# A nanobody meets a bacterial ACT domain

The target is an ACT domain-containing protein from Phycisphaerae.

Target sequence: MFNIDTCTVYNFHLPDHPGVLLAFANRLRTADIPLKALWAQGKSKVDARIRCIPERDPQFRDFAQSAELELNEEIVVYITAIDSGGEFHKLLERIASANININEMQAVNFGGETGWMIWTDEEQIEPLIESIR

Starting nanobody, numbered sequentially like the target: DVQLVESGGGLVQPGGSLRLSCAASGDVDSIDITGWYRQAPGKQRELVATIAKNGRTAYADSVKGRFTISRDNAKNTVYLQMNSLRPEDTAVYYCNALILEGPDAGAQYWGQGTLVTVSS

Here is the predicted structure of the unmutated complex.
């Protein structure tokens, strides 16, 4: 059984340099801003893309404004299931049958529960949700 | 606090050159990385070049070989020498200072921006 929701992933950029992510993390800790998830990705020799899901969106947006971070927001479909085996394959079958393009997917499993985050075109978000119900 | 003031923008023909300056004042010794960003109309701000306190430089692929970032410590000024300019380089150019260590680790400061237009 899939539990389905949406969440916001916040994007911004920092220099691709040793110590930059640590400095950013220190600023979050000082401001008491917990995150649910964080991804850091080197896009080029000069630039790194940071994506995160905060525990409290308004708090993070206020922090980002005061820190002068240029945010982009992405709405992603967030799916969880108790993974007894084959749940990922079933999920993919439903998405393919609905003719929905997956632009990006992330999956994490902790002790038998798996979370999937799926990026698709904005107009396909509702059809994606319906395909999995 | 750190204050940054950019200058040197203007109108230039394709193939021409410009030199941007970013003068820093205030707590300038705290700056670990100075960067040049640019933002074309309707696009996101993108990082173009960086220079670290230790002199290490890095460039976006789109400007490598054409742009050179440098620093004059006596003047607390970072420069961006832009050669072989193309219409695609048209943007507002922003200077940024990033602090990596100490109680202000993670703090950023921005200048007001300087417009570069590359056009016939």

Every structure here is a computed model, and every binding outcome is a prediction rather than a measurement.

## CDR3, CDR1 and their neighbors

What does p.Ala105Pro/p.Gly106Met do in the binder's CDR3? The pair outperforms the starting design in silico and becomes the reference, the best design so far, on which the next trial builds. Gly106 offered only a backbone hydrogen bond to the target's Arg27, whereas Met106 lies against target Leu14, Ala23, Phe24 and Leu69. Pro105 keeps alanine's contact with target Ala23, adds Asn26 and makes its own backbone bond to Arg27. Filling a hydrophobic patch and stiffening the loop could both help, enough to offset a lost salt bridge between binder Arg45 and target Glu70.

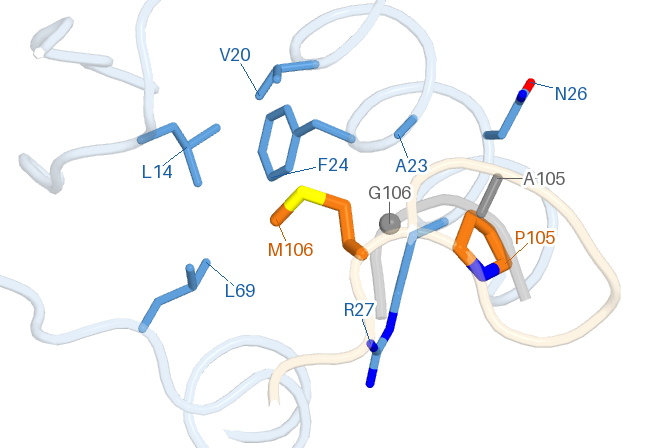
The p.Ala105Pro/p.Gly106Met changes by target Leu14, Ala23, Phe24 and Arg27, with old side chains gray, new ones orange and target residues blue. Throughout, dashed lines are the polar contacts of just the one model drawn; the discussion ignores those that don't recur across predictions.

How does p.Ile33Val fare in CDR1? It performs about the same in silico, so the reference keeps isoleucine. Valine is one carbon shorter but still reaches the target's His17, which may explain the tie.

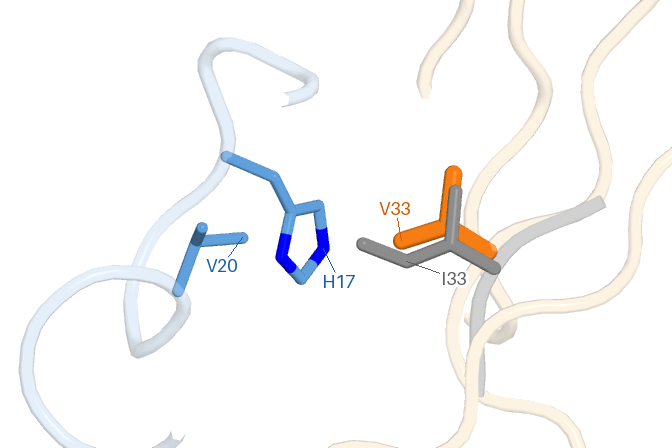
The p.Ile33Val change beside target His17 and Val20.

What about p.Leu98Ile/p.Asp104Tyr in CDR3? This variant underperforms the reference by a wide margin in silico, and no reliable binding pose emerges. Leu98 rested against the target's Pro15, and Asp104 formed a salt bridge with target Arg27. Tyrosine removes that negative charge, while isoleucine moves a branch closer to the backbone. Either could be responsible.

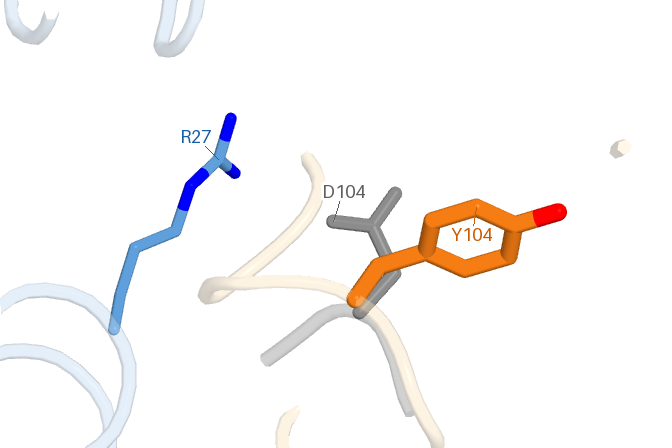
The p.Asp104Tyr change near target Arg27, laid onto the earlier design's pose.

Where does p.Ala58Asn/p.Pro105Gln land? It underperforms in silico. In CDR2, Asn58 retains alanine's contact with the target's Val46 and also reaches Lys45. Gln105, however, only grazes target Asn26, Arg27 and Thr30, without proline's backbone bond. The looser fit against this helix is a plausible cause, though asparagine may contribute.

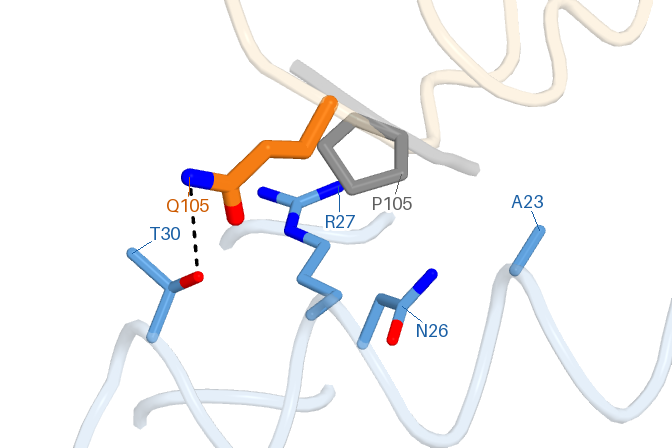
The p.Pro105Gln change beside target Ala23, Asn26, Arg27 and Thr30.

## CDR2 and the target's His17 loop

How does CDR2 take p.Thr50Phe/p.Arg56Glu? The variant outperforms the reference in silico, and both changes carry forward. Thr50 touched only the target's Val46, but the broad ring of Phe50 also covers Pro15, Asp16 and His17. Glu56 settles against target His17, which arginine merely brushed. The ring probably buries more surface, and an acid may be more comfortable than arginine near the target's Lys45.

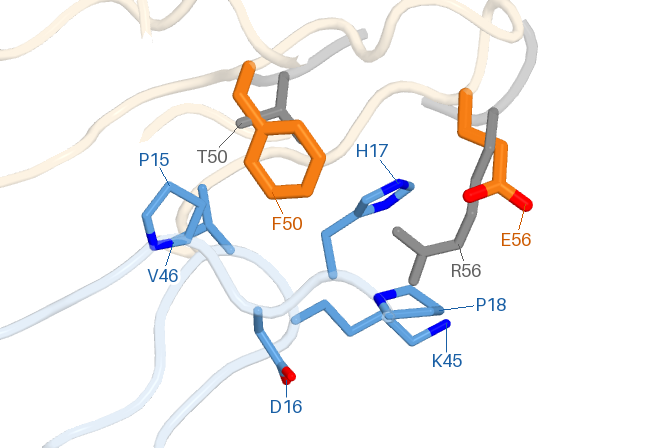
The p.Thr50Phe/p.Arg56Glu changes by target Pro15, Asp16, His17, Lys45 and Val46.

What happens when p.Phe50Thr/p.Met106Gly restores two original residues? In silico, the result underperforms the reference. Thr50 again touches only the target's Val46. Gly106 regains its backbone bond to target Arg27 but gives up methionine's contacts with Leu14, Ala23, Phe24 and Leu69. At least one of the larger side chains appears to matter, although this trial cannot divide the credit.

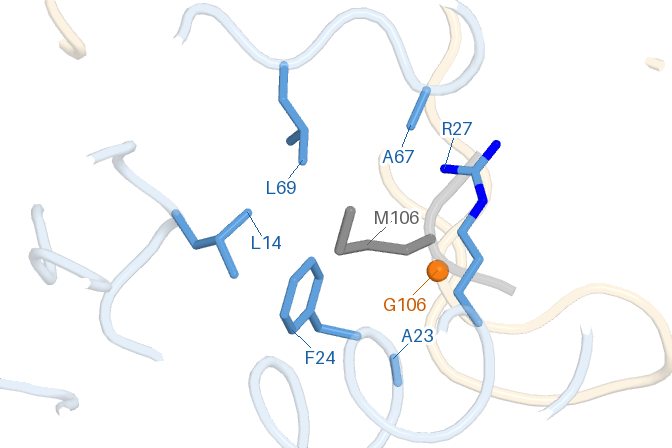
The p.Met106Gly change near target Leu14, Ala23, Phe24, Arg27 and Leu69.

## CDR3 along the target's Val20 to Thr30 helix

What comes of p.Leu98Ala/p.Leu100Ala? The pair underperforms severely in silico and yields no dependable pose. Leu98 met the target's Pro15, while Leu100 covered target Val20 and Ala23. Alanine's methyl group is probably too short to replace a leucine at one or both of these nonpolar sites.

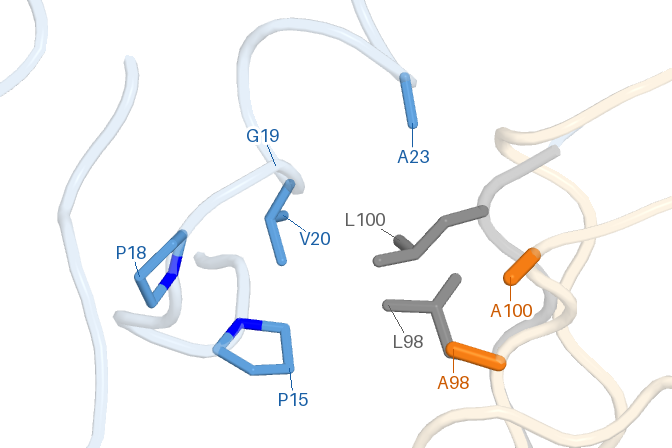
The p.Leu98Ala/p.Leu100Ala changes near target Pro15, Val20 and Ala23, laid onto the earlier design's pose.

How does p.Pro105Glu do by itself? It underperforms the reference in silico. Glu105 still touches the target's Arg27, but proline's backbone bond to it and its contact with Asn26 are gone. Glutamate forms no salt bridge with Arg27, and binder Asp104 loses the one it had. This single change suggests that proline's shape is worth more here than another negative charge.

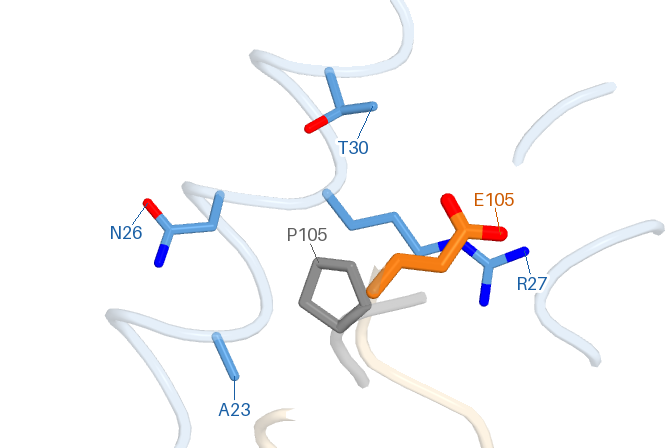
The p.Pro105Glu change beside target Asn26 and Arg27.

And p.Ile33Pro/p.Pro105Thr? This combination underperforms heavily in silico, with no credible pose. In the reference, Ile33 contacts the target's Pro15 and His17, and Pro105 sits against target Asn26 and Arg27. Proline may distort CDR1 while threonine loosens CDR3, but there are no new contacts to test either idea against.

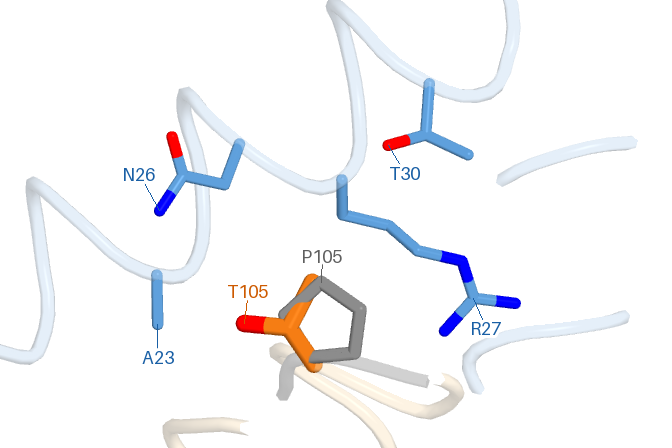
The p.Pro105Thr change near target Ala23, Asn26, Arg27 and Thr30.

What do the glycines of p.Ala58Gly/p.Pro105Gly bring? They leave the binder underperforming in silico. Gly58 hardly reaches the target's Val46, and Gly105 only skims the helix that proline pressed against. Binder Phe50 also loses target Asp16 and His17, and the salt bridge from binder Asp104 disappears. Met106 gains backbone bonds to the helix, but these apparently cannot make up for the lost packing and added flexibility.

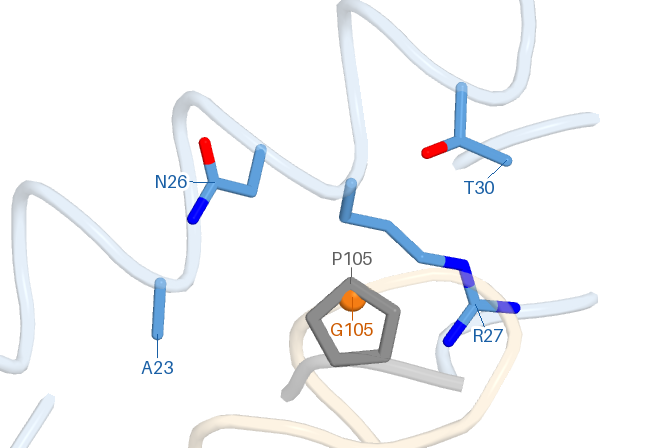
The p.Pro105Gly change beside target Ala23, Asn26 and Arg27.

How does p.Leu100Ser/p.Pro105Leu compare? It underperforms by a long way in silico, and the model finds no convincing pose. Serine puts a small polar group where Leu100 covered the target's Val20 and Ala23, and leucine removes the ring that lay against target Asn26 and Arg27. Both footholds on the helix may be disturbed at once.

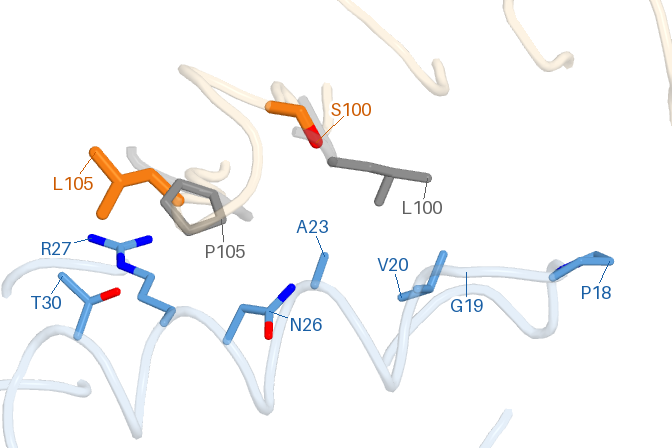
The p.Leu100Ser/p.Pro105Leu changes near target Val20, Ala23, Asn26 and Arg27.

## Around target Pro15, His17 and Arg27

What is the effect of p.Ala58Tyr in CDR2? Alone, it makes the binder underperform sharply in silico. Ala58 sat against the target's Val46, whereas Tyr58 contacts target His17 instead, and binder Phe50 loses touch with target Asp16. The contacts do not fully explain so large a drop, but a second aromatic ring may crowd this corner.

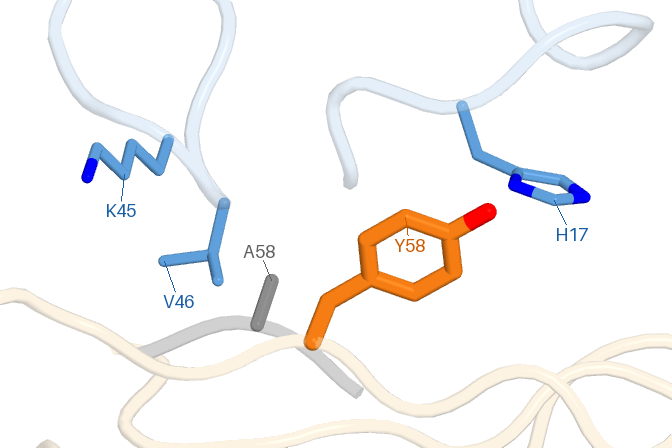
The p.Ala58Tyr change near target His17, Lys45 and Val46.

What follows from p.Ala52His/p.Leu100Asp? The variant greatly underperforms in silico and has no trustworthy pose. Histidine adds bulk where Ala52 of CDR2 met the target's His17, and aspartate brings a charge to the nonpolar surface of target Val20 and Ala23. Burying that charge would be costly, though the histidine could also be at fault.

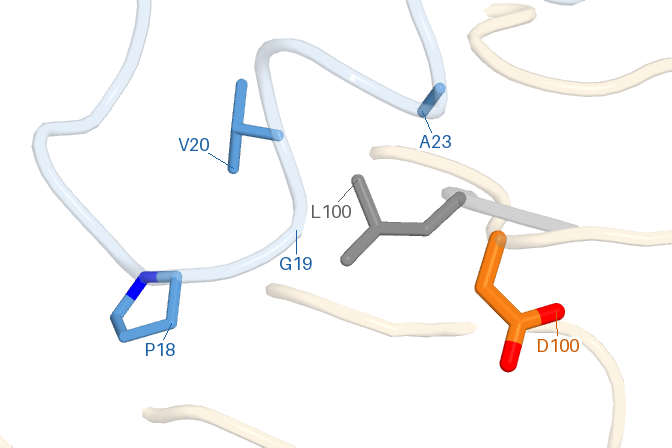
The p.Leu100Asp change near target Pro18, Gly19, Val20 and Ala23.

Does p.Leu98Met make a difference? It outperforms the reference in silico and takes its place. Met98 contacts the target's Pro15 just as leucine did, so the contacts do not explain the gain. A flexible, unbranched side chain may simply fit the space more comfortably.

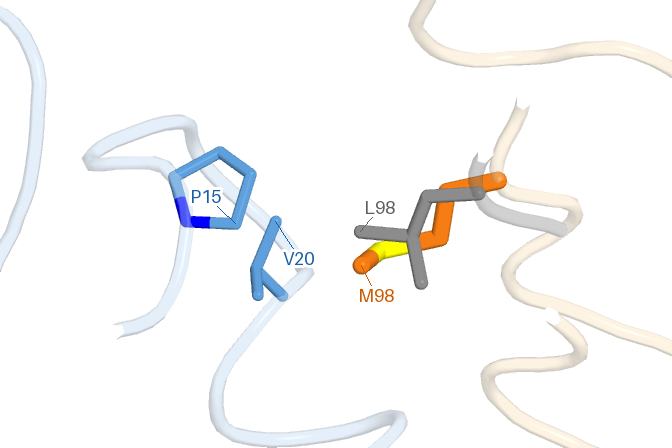
The p.Leu98Met change beside target Pro15 and Val20.

How does p.Phe50Tyr/p.Pro105Arg turn out? It underperforms the new reference in silico. Tyr50 keeps phenylalanine's contacts and adds hydrogen bonds to the target's His17 and the backbone of Asp16. Arg105 bonds to target Thr30, but lacks proline's backbone bond and brings a positive charge near Arg27. Meanwhile, binder Ala52 and Glu56 both lose target His17, so the new bonds may not repay what is displaced.

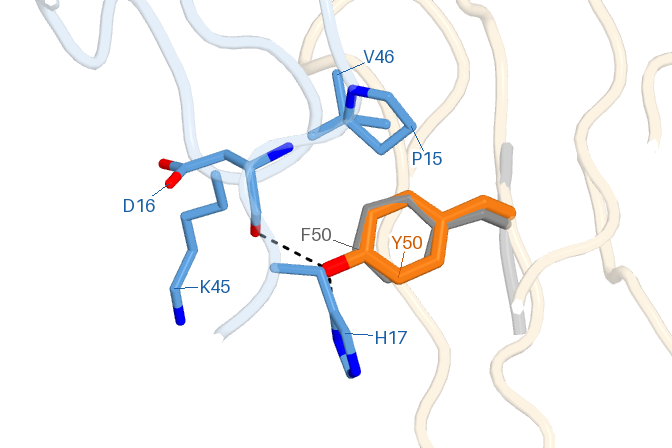
The p.Phe50Tyr change by target Pro15, Asp16, His17 and Val46.

What does p.Ile33Val/p.Phe50Leu do? In silico, it underperforms by a large margin. Val33 keeps the target's His17 but loses Pro15, while Leu50 keeps target Pro15 and Val46 but loses Asp16 and His17. Binder Ala52 and Glu56 come away from His17 too. Valine was neutral earlier, which points toward the missing aromatic ring, although that test came before Phe50 was present.

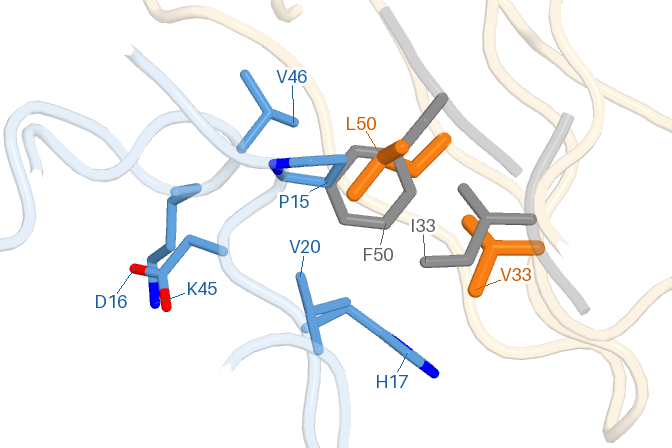
The p.Ile33Val/p.Phe50Leu changes near target Pro15, Asp16, His17 and Val46.

Where does p.Asp104Ser/p.Pro105Val leave the binder? It underperforms the reference in silico. Ser104 makes no lasting contact with the target, where aspartate had a salt bridge to Arg27. Val105 still meets target Asn26 and Arg27 but lacks proline's backbone bond, and binder Met106 loses target Leu14. Either substitution could weaken the predicted hold on the helix.

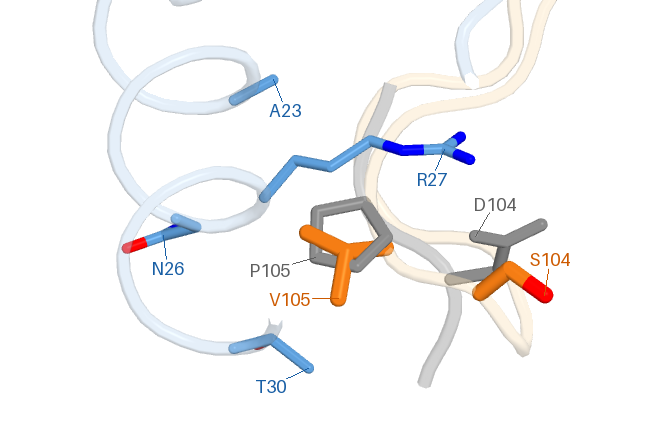
The p.Asp104Ser/p.Pro105Val changes beside target Asn26, Arg27 and Thr30.

## What this target wants from a binder

The best design carries p.Thr50Phe/p.Arg56Glu/p.Leu98Met/p.Ala105Pro/p.Gly106Met. It far outperforms the starting nanobody in silico, with moderate confidence in the modeled interface.

Final sequence: DVQLVESGGGLVQPGGSLRLSCAASGDVDSIDITGWYRQAPGKQRELVAFIAKNGETAYADSVKGRFTISRDNAKNTVYLQMNSLRPEDTAVYYCNAMILEGPDPMAQYWGQGTLVTVSS

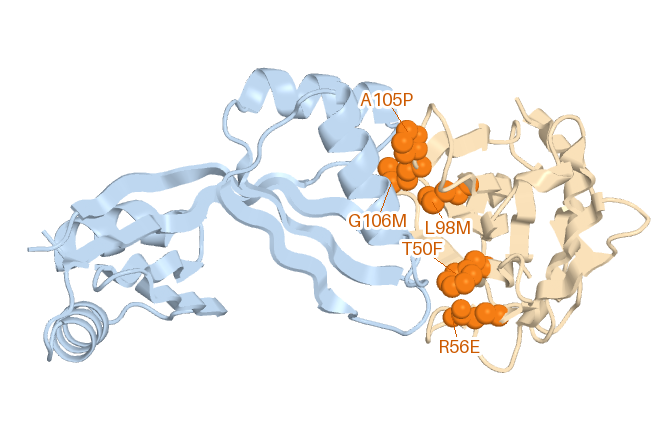
The whole final complex, with the target pale blue, the binder pale orange and the side chains that differ from the start as orange spheres.

Along the target's helix, the predictions favor hydrophobic CDR3 side chains: Leu100 over Val20 and Ala23, and Met106 reaching Leu14 and Phe24. Beside target Arg27, they favor the binder's acidic Asp104 and rigid Pro105. Every variant that replaces this proline underperforms, though only glutamate is tested alone.

Around the target's Pro15, His17 and Val46, the predictions favor flexible Met98 and aromatic Phe50 in the binder, supported by Ile33, acidic Glu56 and the small Ala52 and Ala58. At the rim, binder Gln44, Gln108 and Trp110 hydrogen-bond to target Asn72, Ala67 and Glu68, respectively, but no trial changes them.

The clearest things to avoid in the binder are a bulky ring at position 58 and the loss of Pro105. Paired changes also argue, less directly, against a small or charged residue at 100, a smaller side chain at 50, and removing the acid at 104.